User: A phenylalanine sits at the end of a helix in the target, a Panacea domain-containing protein from Staphylococcaceae. How do mutations in a 91-residue minibinder affect the interface around it?

Target: MAKAELIAKYLIKRAREYNISDVSPLKLQKLLYLAYEEFVKVHRRPLFNGDFEVWRHGPVVRNIYDEYKVFGSEVISLDTSVKESELTKDTKEIVNKVINEHGHKSAWDLVDETHRKDGPWYIKMERGESIIEFDDIKKVVEK

Starting binder: GLSGLSPEERYRVRERRLRRAFRRFKRALRRYKRAKPGKRKKAKKAYKKAEKALLKAIKKYLKAEKAYPKKLGRPLSPSDEMSKFFKSGDN

Folding the sequences together gives this model.
Amino acid sequence: MAKAELIAKYLIKRAREYNISDVSPLKLQKLLYLAYEEFVKVHRRPLFNGDFEVWRHGPVVRNIYDEYKVFGSEVISLDTSVKESELTKDTKEIVNKVINEHGHKSAWDLVDETHRKDGPWYIKMERGESIIEFDDIKKVVEK
Amino acid sequence: GLSGLSPEERYRVRERRLRRAFRRFKRALRRYKRAKPGKRKKAKKAYKKAEKALLKAIKKYLKAEKAYPKKLGRPLSPSDEMSKFFKSGDN
Repeated sequence: MAKAELIAKYLIKRAREYNISDVSPLKLQKLLYLAYEEFVKVHRRPLFNGDFEVWRHGPVVRNIYDEYKVFGSEVISLDTSVKESELTKDTKEIVNKVINEHGHKSAWDLVDETHRKDGPWYIKMERGESIIEFDDIKKVVEK
Repeated sequence: GLSGLSPEERYRVRERRLRRAFRRFKRALRRYKRAKPGKRKKAKKAYKKAEKALLKAIKKYLKAEKAYPKKLGRPLSPSDEMSKFFKSGDN
């Protein structure tokens, strides 16, 4: 199971290869969440070890926030060398799918998607709970 | 050296150094993107050097942040996320 850091780097790299030039820290978090959600929907297991925190603008992986927060609202402009041999075919396919389907959307459109009624973020926010775990996502995508 | 500094003082030095490394990285990247063909290889070398310096500064900053878990300004809430996103002078 790949680390969230490697998947985030792959997301940034693949988005650039799809000519998506506006991946900010916020957009990265939303794409990472949508990739996780889609992976759970298709494969019924976690995309990576770790939970999402419930933040105002949607789910956040804390260590990914810490790594990229220096960019603020700017586009992440680091060269993202990725050891793709450490990623499974299933992971790459889901990431590519999510970028193809959602990568053209703005960060704020993606925030709105993570805020959808009856989604995991919305349910946790309404309950005043701070963590979205794999099982919270699984329950929603199994419907 | 940063020996003799409190955890808070070390954190603030690392934050300032990170901001400086980030500004230098952005400047080097802009120069590389605008470089004429005859200057492009040299500009790329400078940009990659600044990038390595930025990555090193990020690692040191995160280490200092973990050693000084400040209760003020720690970005654990959605409001704090929004504040961080606008730090770059996004006017």

Reply: That residue is target F71, which lies against binder F22 and F25. The structures and outcomes here all come from prediction, with no binding measured.

User: How would you characterise the impact of F to I at binder position 22?

Reply: The predicted complex is greatly destabilised. F22, on helix 1, covers target V70, F71 and E74, while the mutant cannot be placed reliably. Branched isoleucine probably cannot replace that flat ring.

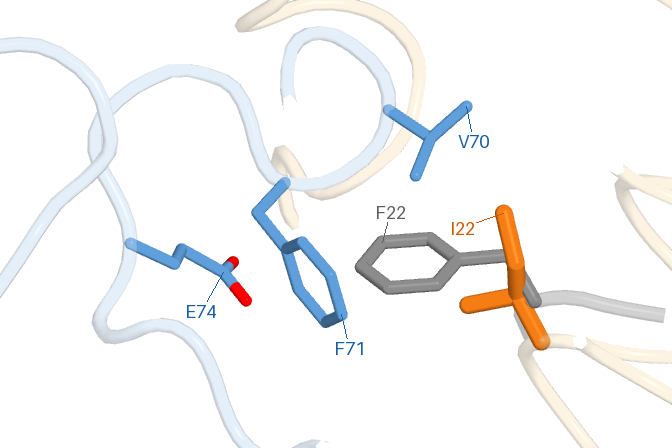
F to I at position 22 (old side chain gray, new orange) beside target V70, F71 and E74 (blue). Throughout, dashed lines are the polar contacts of just the one model drawn; only those that persist from model to model count as bonds in the text.

User: P to K at position 78: good idea or bad?

Reply: Bad; predicted binding drops sharply, leaving no trustworthy arrangement. The binder's loop proline rests against target W55, and flexible lysine may lose both that fit and the loop's stiffness.

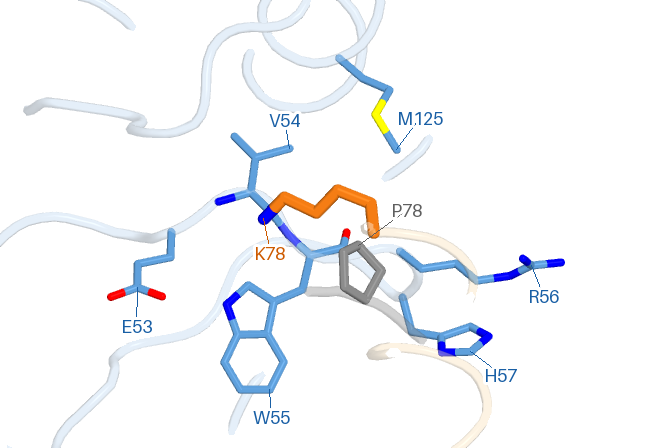
P to K at position 78, overlaid on the parent's pose near target W55.

User: Will F to Y at position 25 bind worse?

Reply: Yes, far worse in the prediction, with no dependable placement. F25 nestles among target F71, S77 and L78, where an added hydroxyl may not fit.

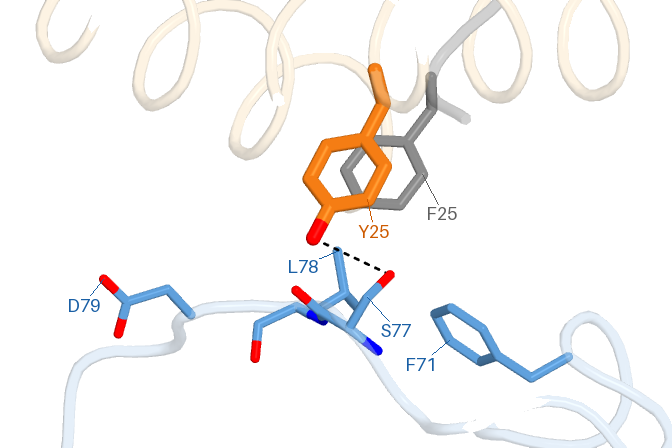
F to Y at position 25, with target F71, S77 and L78.

User: Do K to L at position 48, E to S at 51 and N to R at 91 compromise binding?

Reply: No, they improve predicted binding, and this mutant becomes the parent. K48's salt bridge to target D79 goes, but so does E51's like charge beside it, along with E51's backbone hydrogen bond. The binder repositions, its Y47 hydrogen-bonds to the backbone of target S77 and D79, and R91 meets target W108. No mutation can be credited alone.

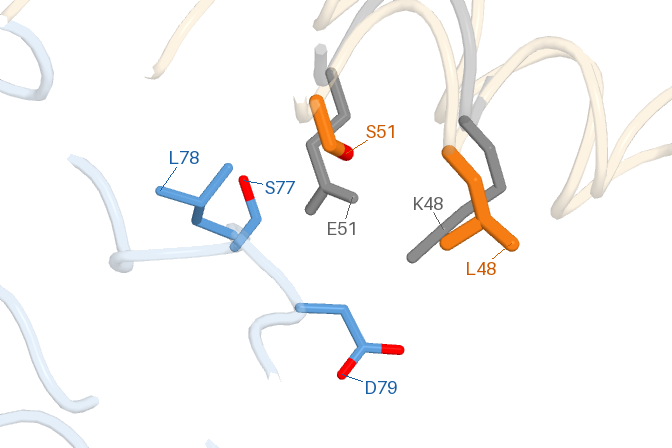
K to L at position 48 and E to S at 51, near target D79.

User: What does F to H at position 85 do to the bound state?

Reply: It is predicted to stabilise it, giving a new parent. Yet loop residue F85 lies against target P25, L26 and Y65, whereas H85 has no lasting partner. The binder moves and sheds other loop contacts, so the contacts don't explain the gain.

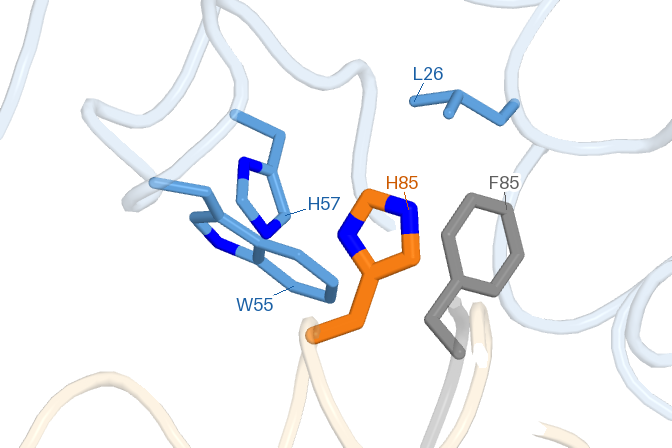
F to H at position 85, overlaid on the new pose near target L26, W55 and H57.

User: F to H at position 22, Y to E at 47 and E to R at 81: good idea?

Reply: No, predicted binding collapses and placement becomes uncertain. Position 22 turns polar beside target V70 and F71, and an acid replaces Y47 beside target D79. Either could hurt, while E81 only grazes target W108 in the parent.

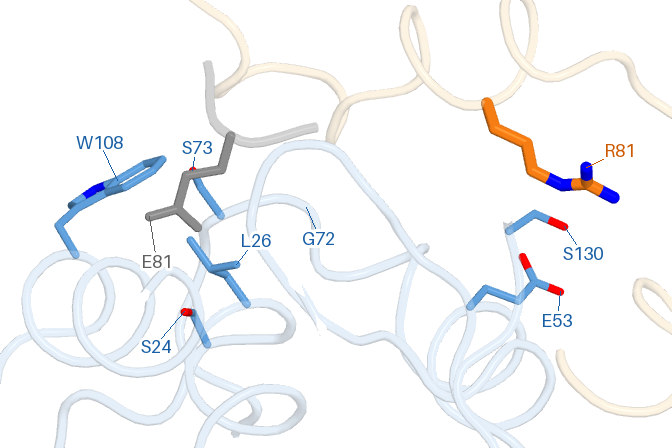
E to R at position 81, overlaid on the parent's pose near target S73 and W108.

User: Is K to Y at position 84 going to bind worse?

Reply: Yes, worse, the model says. K84 has no regular partner, while Y84 reaches target L26, W55 and Y65. The binder also moves, perhaps at a cost that outweighs the new packing.

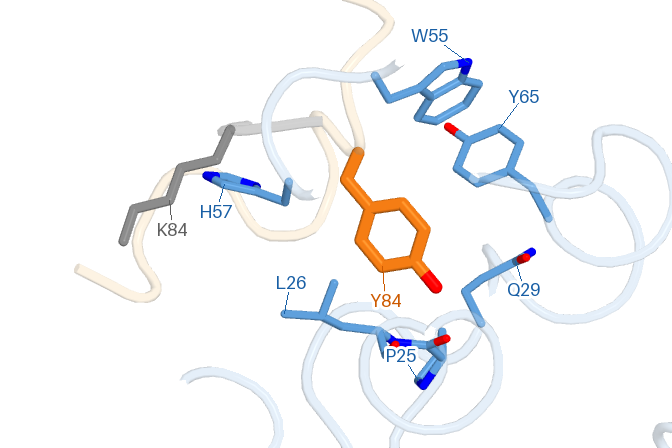
K to Y at position 84, overlaid on the new pose near target L26, W55 and Y65.

User: Does S to K at position 77 compromise binding?

Reply: Yes, severely in the prediction. Binder S77 skims target K69 through G72, but lysine loses touch and the binder resettles. Its bulk, or its charge near target K69, may be responsible.

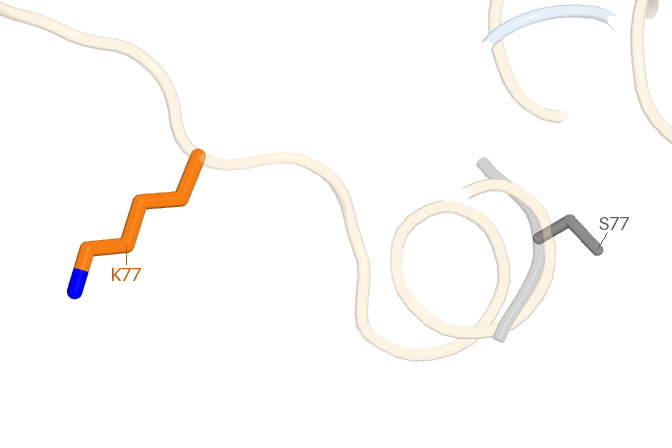
S to K at position 77, overlaid on the new pose, with no target residue close enough to draw.

User: How do S to E at position 79, M to E at 82 and F to D at 86 affect the complex?

Reply: Its predicted stability is about unaltered, so the parent stays. The binder's loop gives up a hydrogen bond to target S73 and packing against target Y65. As it relocates, E82 hydrogen-bonds to target H57's backbone and I58 meets target V70, possibly compensating.

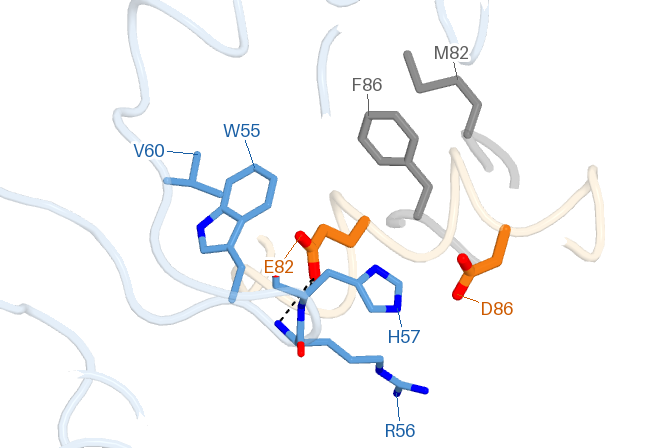
M to E at position 82 and F to D at 86, overlaid on the new pose near target R56 and H57.

User: F to M at position 25, K to F at 26 and S to G at 88: good or bad?

Reply: Very bad for predicted binding, with no convincing complex. The ring against target F71, the salt bridge to target E74 and a light touch on target H57 are all changed together, so blame cannot be assigned.

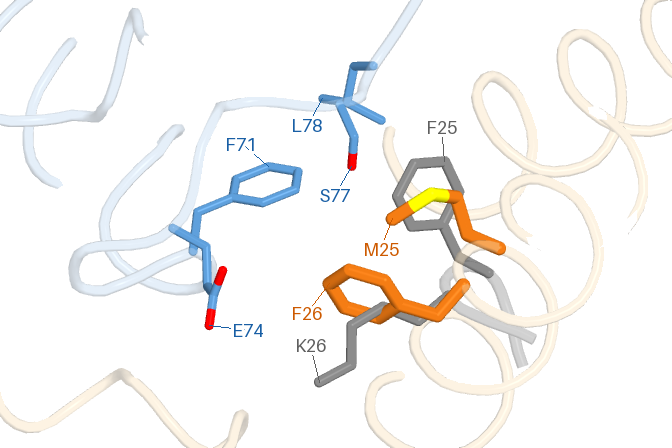
F to M at position 25 and K to F at 26, with target F71, E74 and L78.

User: Will E to Y at position 65 bind worse?

Reply: Yes, much worse, as modelled. Binder E65, on helix 2, sits near acidic target D66 but pairs with target K69. Tyrosine leans on D66, and binder Y61 takes up K69 as the binder shifts. The salt bridge apparently outweighs the repulsion.

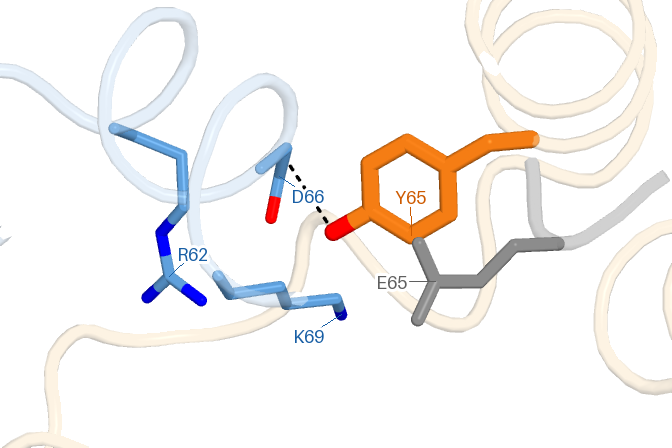
E to Y at position 65, with target D66 and K69.

User: Do L to I at position 54, L to M at 55 and L to H at 62 compromise binding?

Reply: Yes, the predicted loss is large and the arrangement unresolved. In the parent, L54 brushes target F71 and L78, L55 meets target L78 and T80, and L62 meets target D66. Shape may matter along this face, though no mutation is isolated.

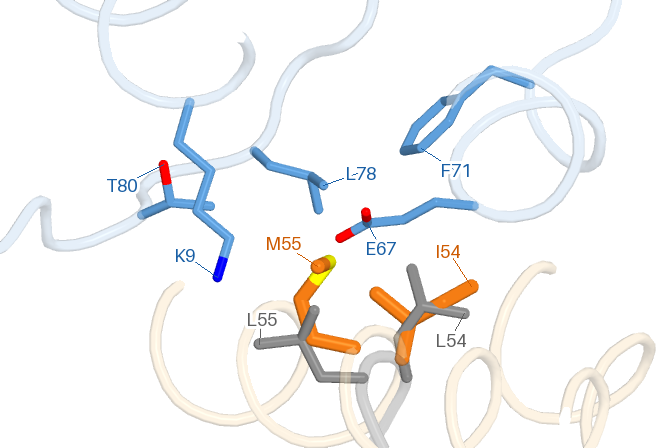
L to I at position 54 and L to M at 55, with target F71, L78 and T80.

User: What is the impact of E to A at position 81?

Reply: Predicted stability is essentially unchanged, and the parent stays. Alanine sits closer against target W108, and binder F86 reaches target W55. The glutamate's charge seems dispensable.

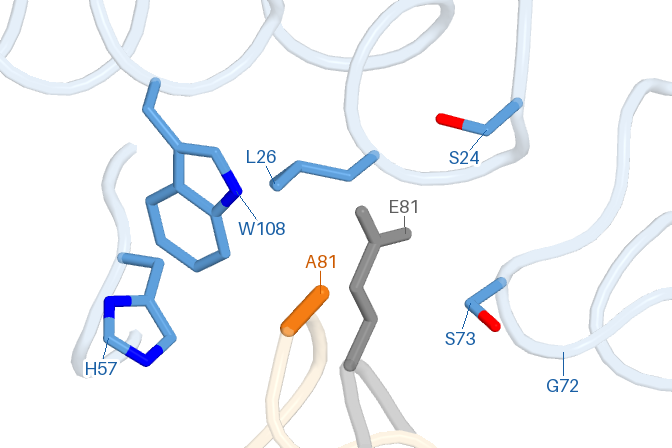
E to A at position 81, near target S73 and W108.

User: F to A at position 25: good idea or bad?

Reply: Bad; predicted affinity falls. Alanine leaves target F71 and L78 and just grazes S77. The binder slides toward target R16, losing its hold on target V70 and E74. With tyrosine also unfavorable, this spot seems to want a nonpolar ring.

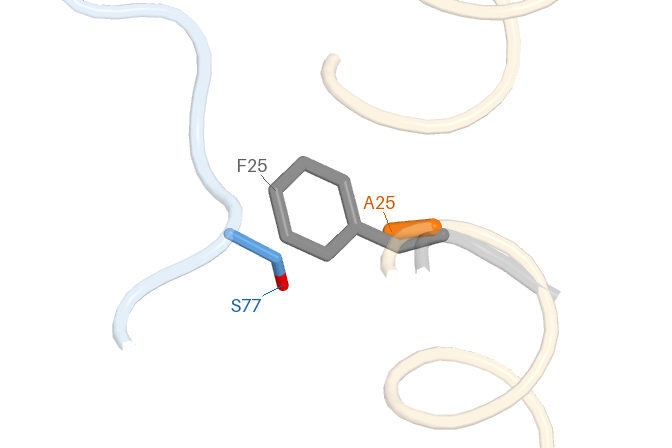
F to A at position 25, overlaid on the new pose near target S77.

User: Will F to Y at position 22, H to V at 85 and F to K at 86 bind worse?

Reply: Yes, they are predicted to. Y22 keeps target V70 and F71 and hydrogen-bonds to E74, and V85 meets target W55, but K86 loses target Y65. That lost ring is a plausible, unproven cause.

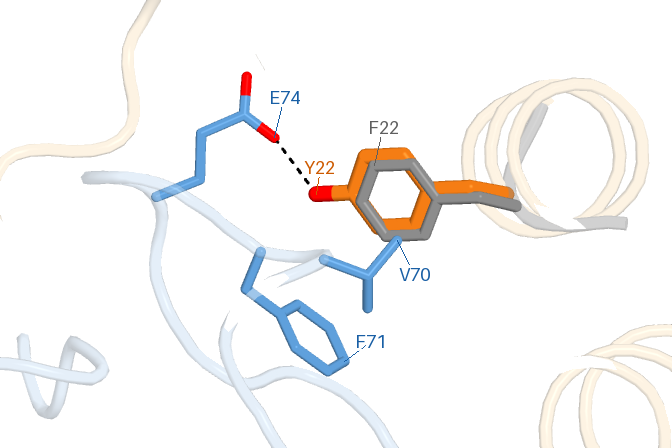
F to Y at position 22, with target V70, F71 and E74.

User: Does S to Y at position 88 compromise binding?

Reply: No, predicted binding improves, making this the parent. S88 brushes target H57, while Y88 has no persistent contact. Binder F86 now reaches target W121 and M125, so the benefit may be indirect, through the loop's shape.

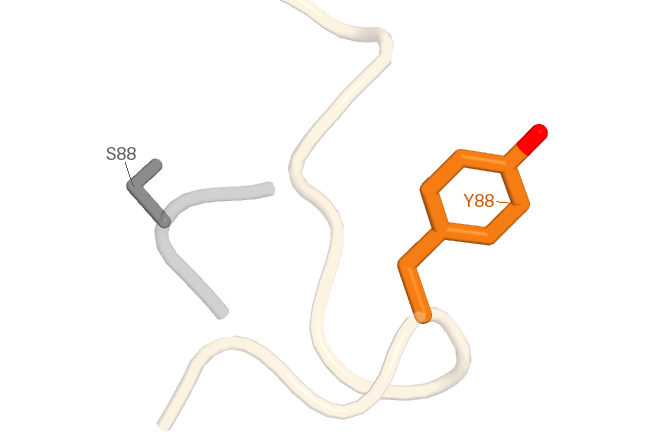
S to Y at position 88, overlaid on the new pose, with no target residue close enough to draw.

User: How do L to E at position 29, S to E at 51 and K to Y at 66 affect the bound state?

Reply: They are predicted to destabilise it. E29 hydrogen-bonds to target S77 and Y66 grazes target D66. E51 regains its backbone hydrogen bond but again crowds target D79 with negative charge, while binder Y47 loses D79 and L55 loses target T80. Repulsion may contribute, but is not isolated.

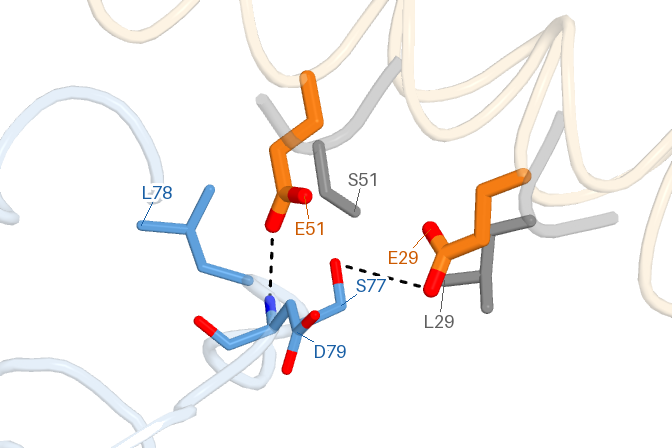
L to E at position 29 and S to E at 51, with target S77, L78 and D79.

User: Which design comes out best, and what does this target want?

Reply: The best carries L48, S51, H85, Y88 and R91. It is predicted to bind far better than the start, with a confidently modelled interface.

Final binder: GLSGLSPEERYRVRERRLRRAFRRFKRALRRYKRAKPGKRKKAKKAYLKASKALLKAIKKYLKAEKAYPKKLGRPLSPSDEMSKHFKYGDR

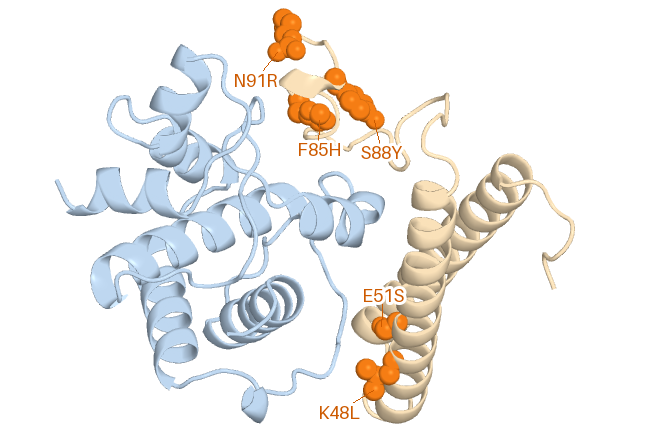
The final complex, with the target pale blue, the binder pale orange and mutated side chains as orange spheres.

The predictions favor phenylalanines at binder positions 22 and 25, covering target V70, F71 and L78, and glutamate at 65 opposite target K69. The best design also keeps K26 paired with target E74, Y47 against the backbone of target S77 and D79, and leucines at 54, 55 and 62, though none is varied alone. In its loop, nonpolar M82 and F86 cover the surface around target W55, and the predictions favor histidine at 85 and tyrosine at 88, apparently indirectly.

They disfavor isoleucine at 22, tyrosine or alanine at 25, lysine at 77 or 78, tyrosine at 65 or 84 and, more tentatively, acids facing target D79.